# A minibinder at an aspartate loop of an ArsR-type protein

An aspartate sits in a loop at this site on the target, an HTH arsR-type domain-containing protein, sharing the surface with lysines and a pair of helical leucines. The starting design was a helical minibinder of 66 residues. Nothing was measured in a lab: structures and outcomes alike were computed.

Target: MFHMEQKDYKTEIIIALLKGESHVREIAKNLSINHMMISRKIKELSDENIADYKEKGKNKVYFLKNTIEAKTHIFKAEQYKLIRILGKYPNLREIFEKIQKDKRIKMSLLFGSYAKGIAKPNSDIDVYIETSNKEIKKDTENINSSLSIKIGKYNKSNLLAKEIEKNHIIIKGVEEYYEKHRFFEQT

Starting binder: DHYARMLELGRQMRRRVRRARAAGDPEEARRAKRKAEEIERLIEQADGMSPEELEALVRRIRRILQ

Predicted structure:
Amino acid sequence: MFHMEQKDYKTEIIIALLKGESHVREIAKNLSINHMMISRKIKELSDENIADYKEKGKNKVYFLKNTIEAKTHIFKAEQYKLIRILGKYPNLREIFEKIQKDKRIKMSLLFGSYAKGIAKPNSDIDVYIETSNKEIKKDTENINSSLSIKIGKYNKSNLLAKEIEKNHIIIKGVEEYYEKHRFFEQT
Amino acid sequence: DHYARMLELGRQMRRRVRRARAAGDPEEARRAKRKAEEIERLIEQADGMSPEELEALVRRIRRILQ
């Protein structure tokens, strides 16, 4: 696994499409990758039953399908995001390990500057834990003095959830997160 | 974005708690912590507020931070 630093173009496209449907030029621009490479890789995803497109005028607009292949690759993409952020910010490793081991915690998300990849050494580490238990908040804050823990129920209509949705990394509870969003139950 | 602004103000107060602890000033750390907790409670109440109410909340949080 020492070579996980190479970009996985198919996984990066999936991550881009998790933010919404998009076309090849937009994905290529946002990833700073050659648009012909994106076109080839997104066609592979379509052939693999993971992505599809709809016509909007003269352009193909790609989206993620609601298939078992797509779901499996989306969960893999969430693991890829976590691996990538731990590679960039090794100081998160102990924090994430303790959160994952805490059986009281079912779902936890990184957000803020660390999740955006623009954190500085003095940046707060913004973490959300889906709980009403203030003891969990206190215990988790004690792991590291830079932690800023937010708790509550995850309602996508509230302001905290909207802020988290801008950029986040799932520390724990990928399946629970996607159930809360109804991503795979859309119709 | 009013909400993102409020979150940053809360982070600033939490940094004051850390600085007070590092300076060996437990009374200031406790005072700063109470203010941080009040700011966090105010932020939790922001859902459903109008833009005007959110702007007023930002101003209130700024005064606490002072």

## 1. R11F

R11F against the starting design gave the start a large advantage in predicted binding. Arg11, on the binder's first helix, had lain against the target's Asp124 and formed a salt bridge with Asp126. With phenylalanine the binder could not be placed reliably, probably because an uncharged ring offered those carboxylates no partner.

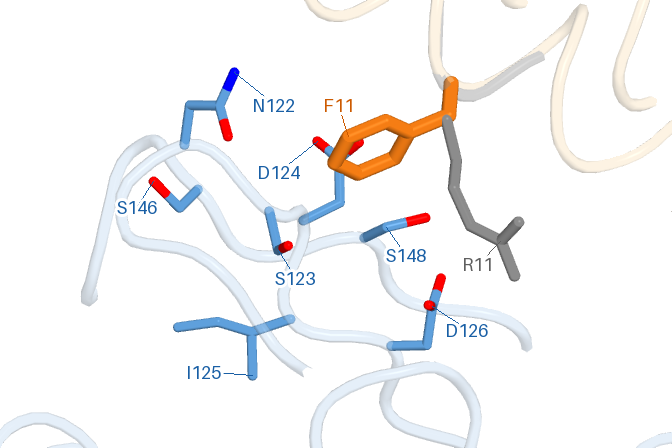
R11F overlaid on the earlier pose, with the old side chain gray, the new one orange and target residues, including Asp124 and Asp126, blue. Only one of the repeated predictions is pictured each time, with dashes for its possible hydrogen bonds; the text counts only contacts that most of the models share.

## 2. A46R

Next came A46R, which sharply worsened predicted binding. Ala46, on the binder's second helix, had only grazed the target's Leu159, and the variant had no dependable docking. A long, charged side chain may have been hard to accommodate beside that leucine.

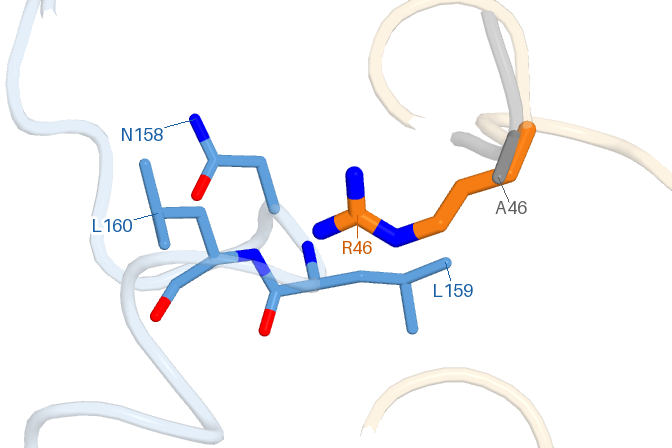
A46R overlaid on the earlier pose, with target Asn158, Leu159 and Leu160.

## 3. Y3M

For the binder carrying Y3M, predicted association was strongly favored, and it became the running best. Methionine, near the start of the first helix, met the same target residues as tyrosine: Leu159, Leu160 and Glu163. A flexible, nonpolar chain plausibly suited the leucines better than a phenol. Elsewhere, binder Leu7 reached target Leu160, while binder Arg14 and Glu40 gained salt bridges to target Asp124 and Lys137, respectively.

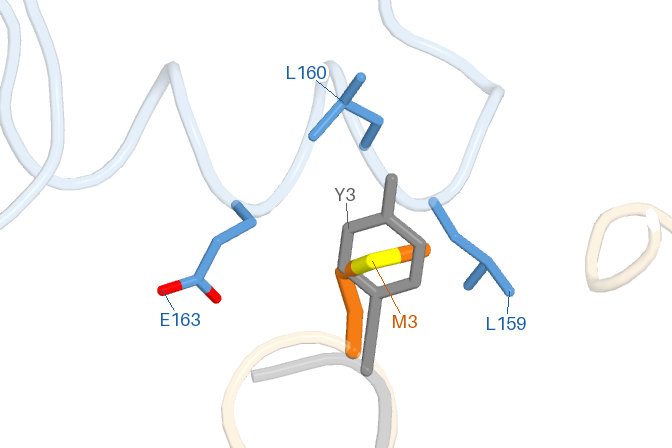
Y3M with target Leu159, Leu160 and Glu163.

## 4. A32L

Swapping in A32L left predicted binding about level with the running best, so alanine stayed. Neither side chain at this second-helix position made lasting contact with the target.

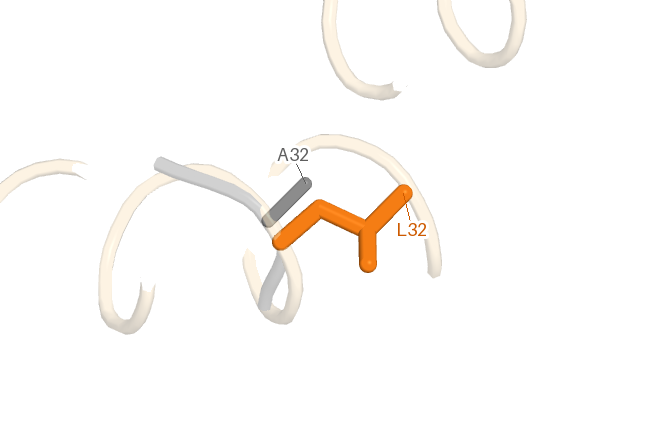
A32L, with no target residue near enough to draw.

## 5. M3F and A36V

M3F with A36V, set against the running best, gave the variant the predicted advantage, and both changes were carried forward. Binder Phe3 kept the contacts with target Leu159, Leu160 and Glu163, while position 36 in the second helix stayed off the interface. Binder Arg14 traded target Asp124 for Glu141, and binder Leu7 and Leu54 lost their contacts with the target's leucines. A nonpolar ring against leucines is an attractive explanation, but neither change was tested alone.

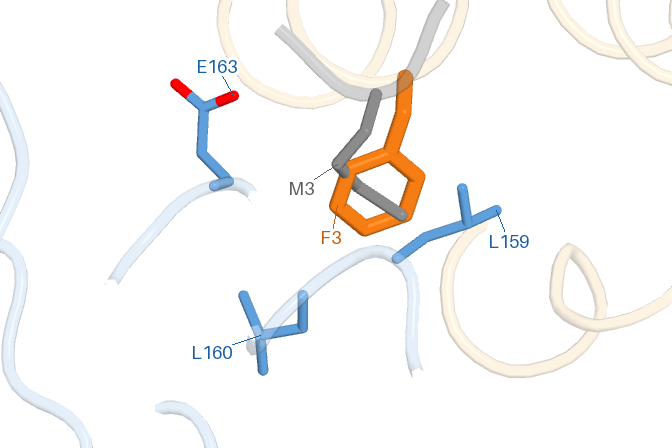
M3F with target Leu159, Leu160 and Glu163.

## 6. G10Q

Then came G10Q, which improved predicted binding and was kept. Gly10 had made no steady target contact, whereas glutamine reached from the first helix to hydrogen-bond with target Lys150. Binder Glu40 also settled against that lysine, and binder Arg14 returned from target Glu141 to Asp124, adding a bond to the Ser145 backbone. The new bonds probably helped, as might glutamine's greater preference for a helix.

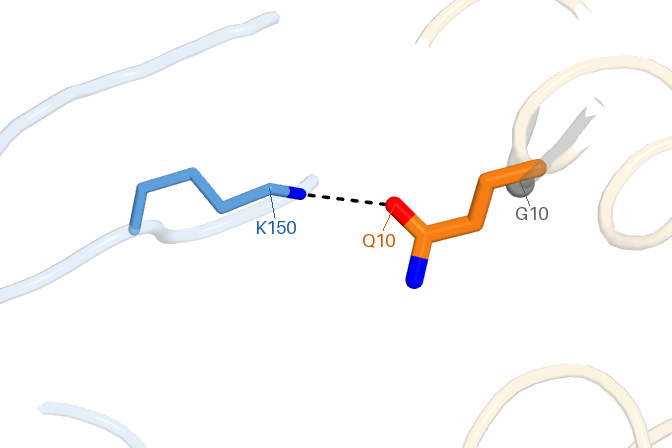
G10Q with target Lys150.

## 7. F3T

With F3T, modelled association was disfavored relative to the running best. Threonine still touched target Glu163 but lost Leu159 and Leu160, and binder Leu7 came away from Glu163. The small, polar side chain was apparently too short to cover the leucines.

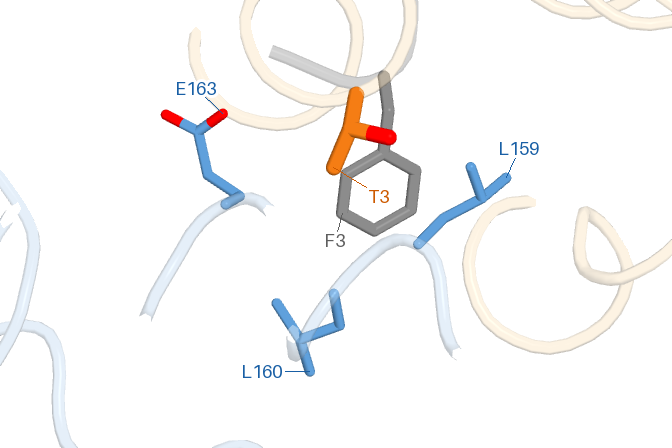
F3T with target Leu159, Leu160 and Glu163.

## 8. F3Y and Q10L

Putting in F3Y and Q10L made a much weaker predicted binder. Tyrosine kept phenylalanine's partners, but binder Leu10 could not hydrogen-bond and merely brushed target Lys150. Binder Glu40 also lost its salt bridge to that lysine. Either change could have been costly, since tyrosine had already fared poorly beside methionine.

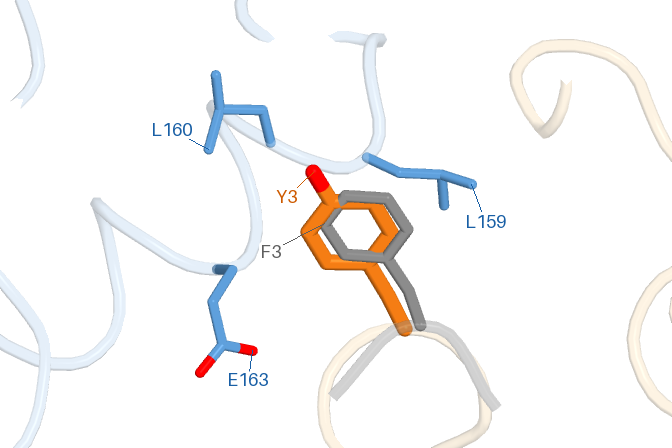
F3Y with target Leu159, Leu160 and Glu163.

## 9. R14Y

R14Y versus the running best went heavily to the running best in predicted binding. Arg14, on the first helix, had paired with target Asp124 and hydrogen-bonded to the backbone of Ser145 and Leu147. Tyrosine retained only the contact with target Ser148. The cost could have come from the lost bonds or from fitting a rigid ring into this polar spot.

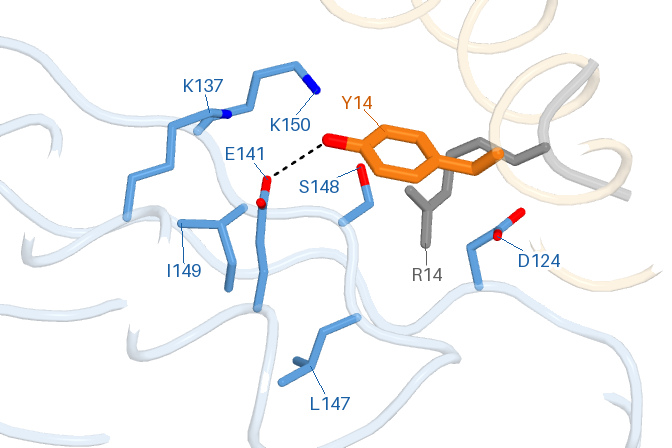
R14Y with target Asp124, Leu147 and Ser148.

## 10. A4H

A4H left predicted binding essentially alone and was not adopted. Ala4, on the first helix, had skimmed target Glu163, and histidine rested against it and formed a hydrogen bond. The added bond brought no evident gain, perhaps because it only replaced bonds to water.

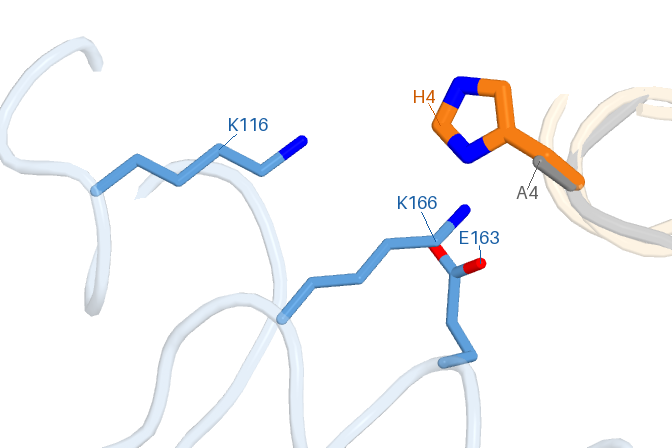
A4H with target Lys116, Glu163 and Lys166.

## 11. D1E and A4D

For the binder carrying D1E and A4D, predicted association fell below that of the running best. At the binder's N terminus, Glu1 lost the salt bridge that aspartate had made with target Lys166. Binder Asp4 put a negative charge beside target Glu163, which also lost contact with binder Phe3. Lost attraction and added repulsion were both plausible causes.

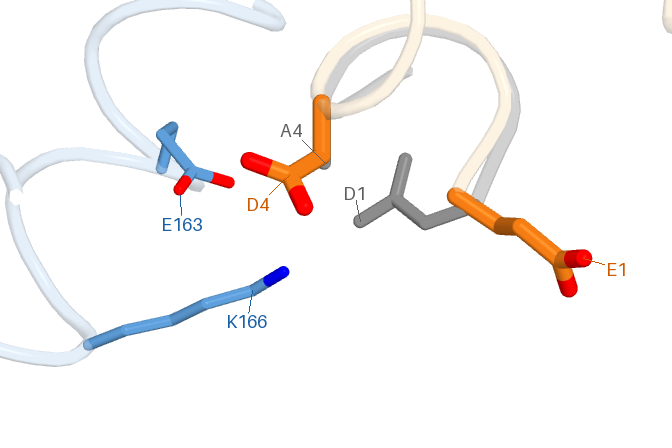
D1E and A4D with target Glu163 and Lys166.

## 12. D47F

Swapping in D47F produced a far weaker binder in the prediction, with no trustworthy placement. Asp47, in a binder loop, had nestled against target Asn158 and hydrogen-bonded to the backbone of Leu159. A carboxylate can accept a bond from a backbone amide and a phenyl ring is no substitute, which likely contributed.

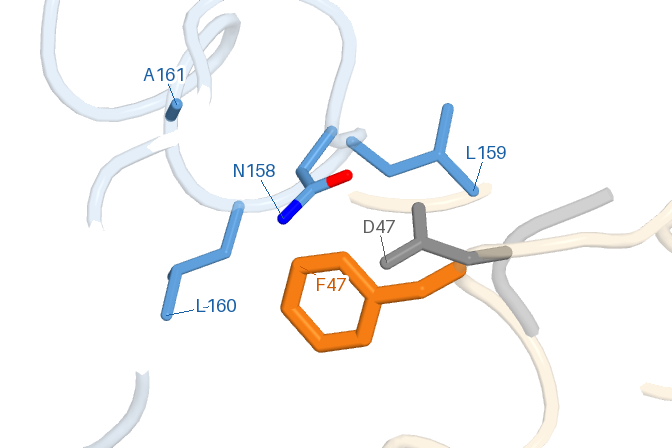
D47F overlaid on the earlier pose, with target Asn158 and Leu159.

## 13. R18H

R18H against the running best was a predicted tie, and arginine stayed. Arg18, on the first helix, had formed a salt bridge with target Asp124 and a hydrogen bond to the Asn122 backbone. Histidine hydrogen-bonded to Asp124 instead, which seemed to be enough.

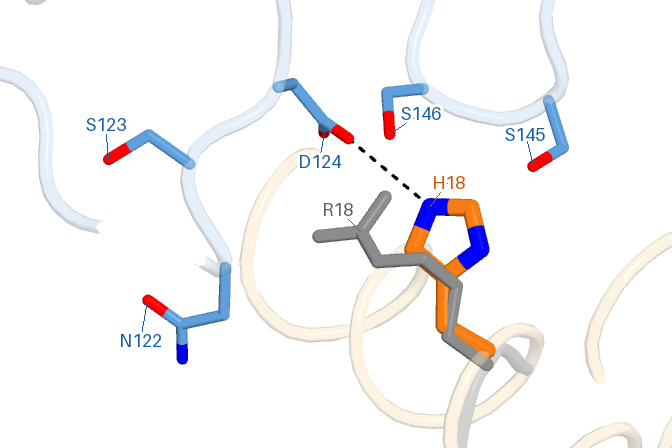
R18H with target Asn122 and Asp124.

## 14. E27A and L54Q

E27A and L54Q together made little difference to predicted binding, and neither was kept. Binder position 27, in the second helix, had no steady target contact either way. In the third helix, Leu54 had leaned on target Leu159, which glutamine scarcely reached, suggesting that this contact was dispensable.

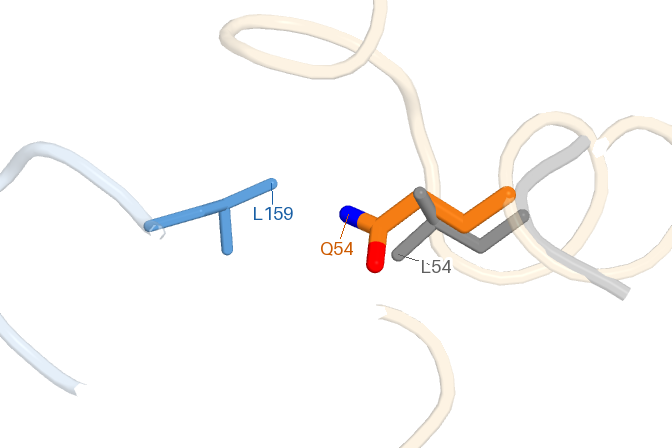
L54Q with target Leu159.

## 15. R15I and D47H

With R15I and D47H, computed association was strongly disfavored. Binder Arg15 had rested against target Asn122 and binder Asp47 had held the backbone of target Leu159, but the variant's position was too uncertain to read contacts. The result fitted a need for aspartate at 47, although R15I may have shared the blame.

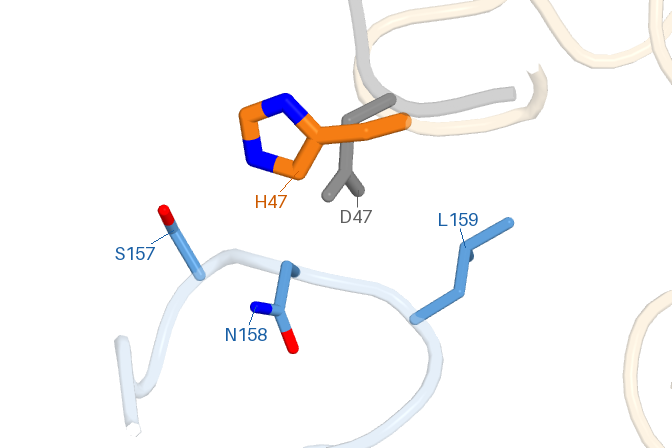
D47H with target Ser157, Asn158 and Leu159.

## 16. F3W and R18H

Introducing F3W and R18H left a much weaker predicted binder with no convincing docking. Because R18H alone had been tolerated at target Asp124, suspicion fell on tryptophan. Its double ring may have been too large for phenylalanine's place against target Leu159, Leu160 and Glu163.

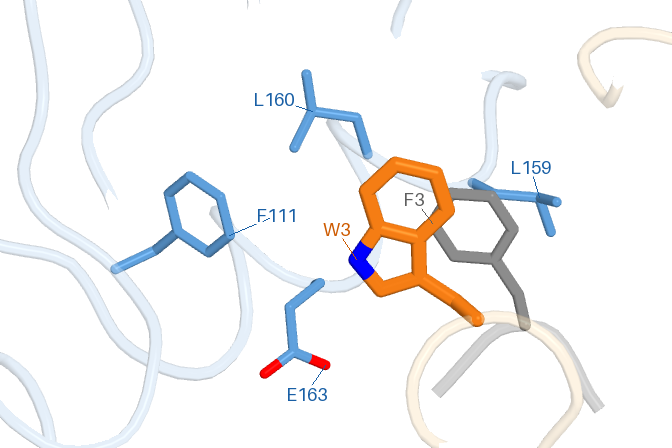
F3W with target Phe111, Leu159, Leu160 and Glu163.

## 17. R11M and E40R

R11M with E40R lost to the running best by a wide predicted margin, and no reliable complex emerged. Methionine removed the charge that had paired with target Asp126. Arginine reversed the charge of Glu40, which had bridged from the binder's second helix to target Lys137 and Lys150. Both looked unfavorable, but their shares could not be separated.

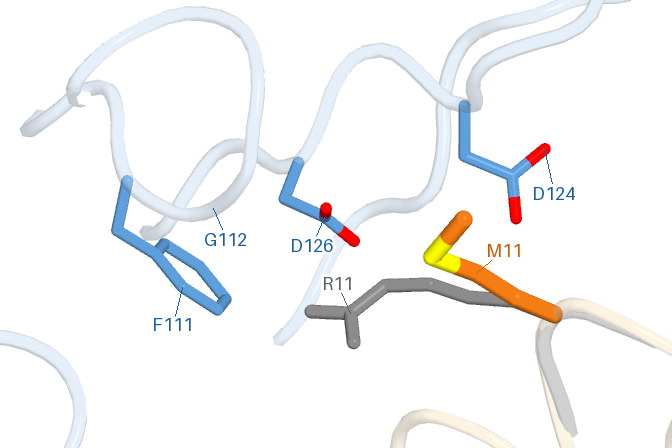
R11M overlaid on the earlier pose, with target Asp124 and Asp126.

## 18. R14S

R14S left predicted binding about unchanged and was not adopted. Serine made only glancing contact with target Asp124, giving up arginine's salt bridge and backbone bonds, while binder Arg18 picked up target Ser146. Those bonds therefore seemed expendable, and tyrosine's earlier penalty more likely reflected its bulk or shape.

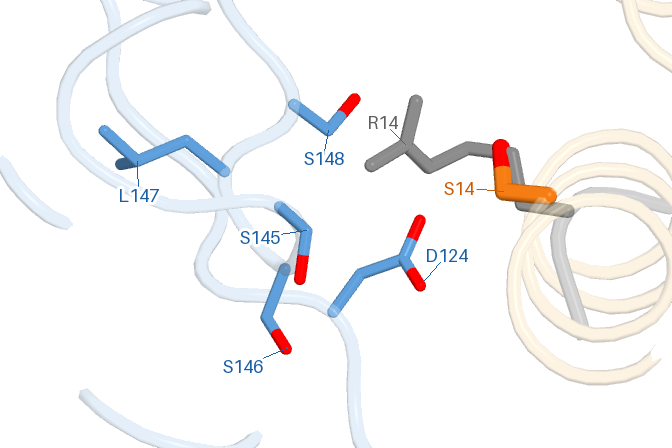
R14S with target Asp124, Ser145 and Leu147.

## The resulting design

The best design came from trial 6 and differed from the start by Y3F, G10Q and A36V. Its predicted binding was far better than the start's, and its interface was modelled with confidence.

Final binder: DHFARMLELQRQMRRRVRRARAAGDPEEARRAKRKVEEIERLIEQADGMSPEELEALVRRIRRILQ

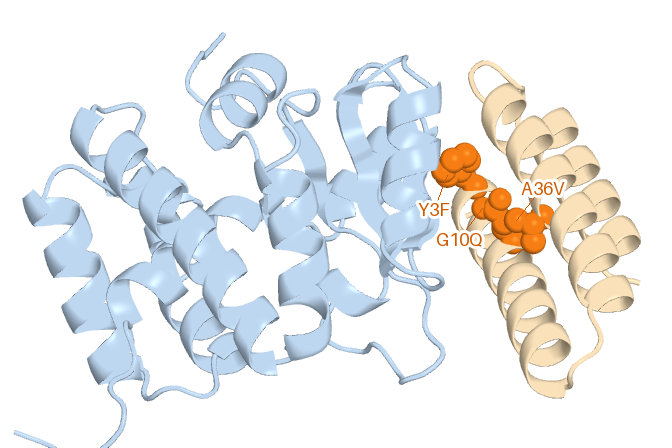
The final complex, with the target pale blue, the binder pale orange and side chains that differ from the start as orange spheres.

## What this target wants

The predictions favored a moderately large nonpolar side chain at binder position 3, phenylalanine or methionine, over the target's Leu159 and Leu160. They also favored matched polar partners: binder Arg11 for target Asp126, binder Gln10 for target Lys150, and binder Asp47 for the backbone of target Leu159. Keeping binder Glu40 opposite the target's lysines looked sensible, though it was never changed alone.

Binder positions 14 and 18 were more forgiving, accepting serine and histidine respectively. The predictions disfavored threonine at 3, phenylalanine at 11 or 47, tyrosine at 14 and arginine at 46. Tyrosine and probably tryptophan were also poor choices at 3, as, less certainly, was an added acid beside the target's Glu163.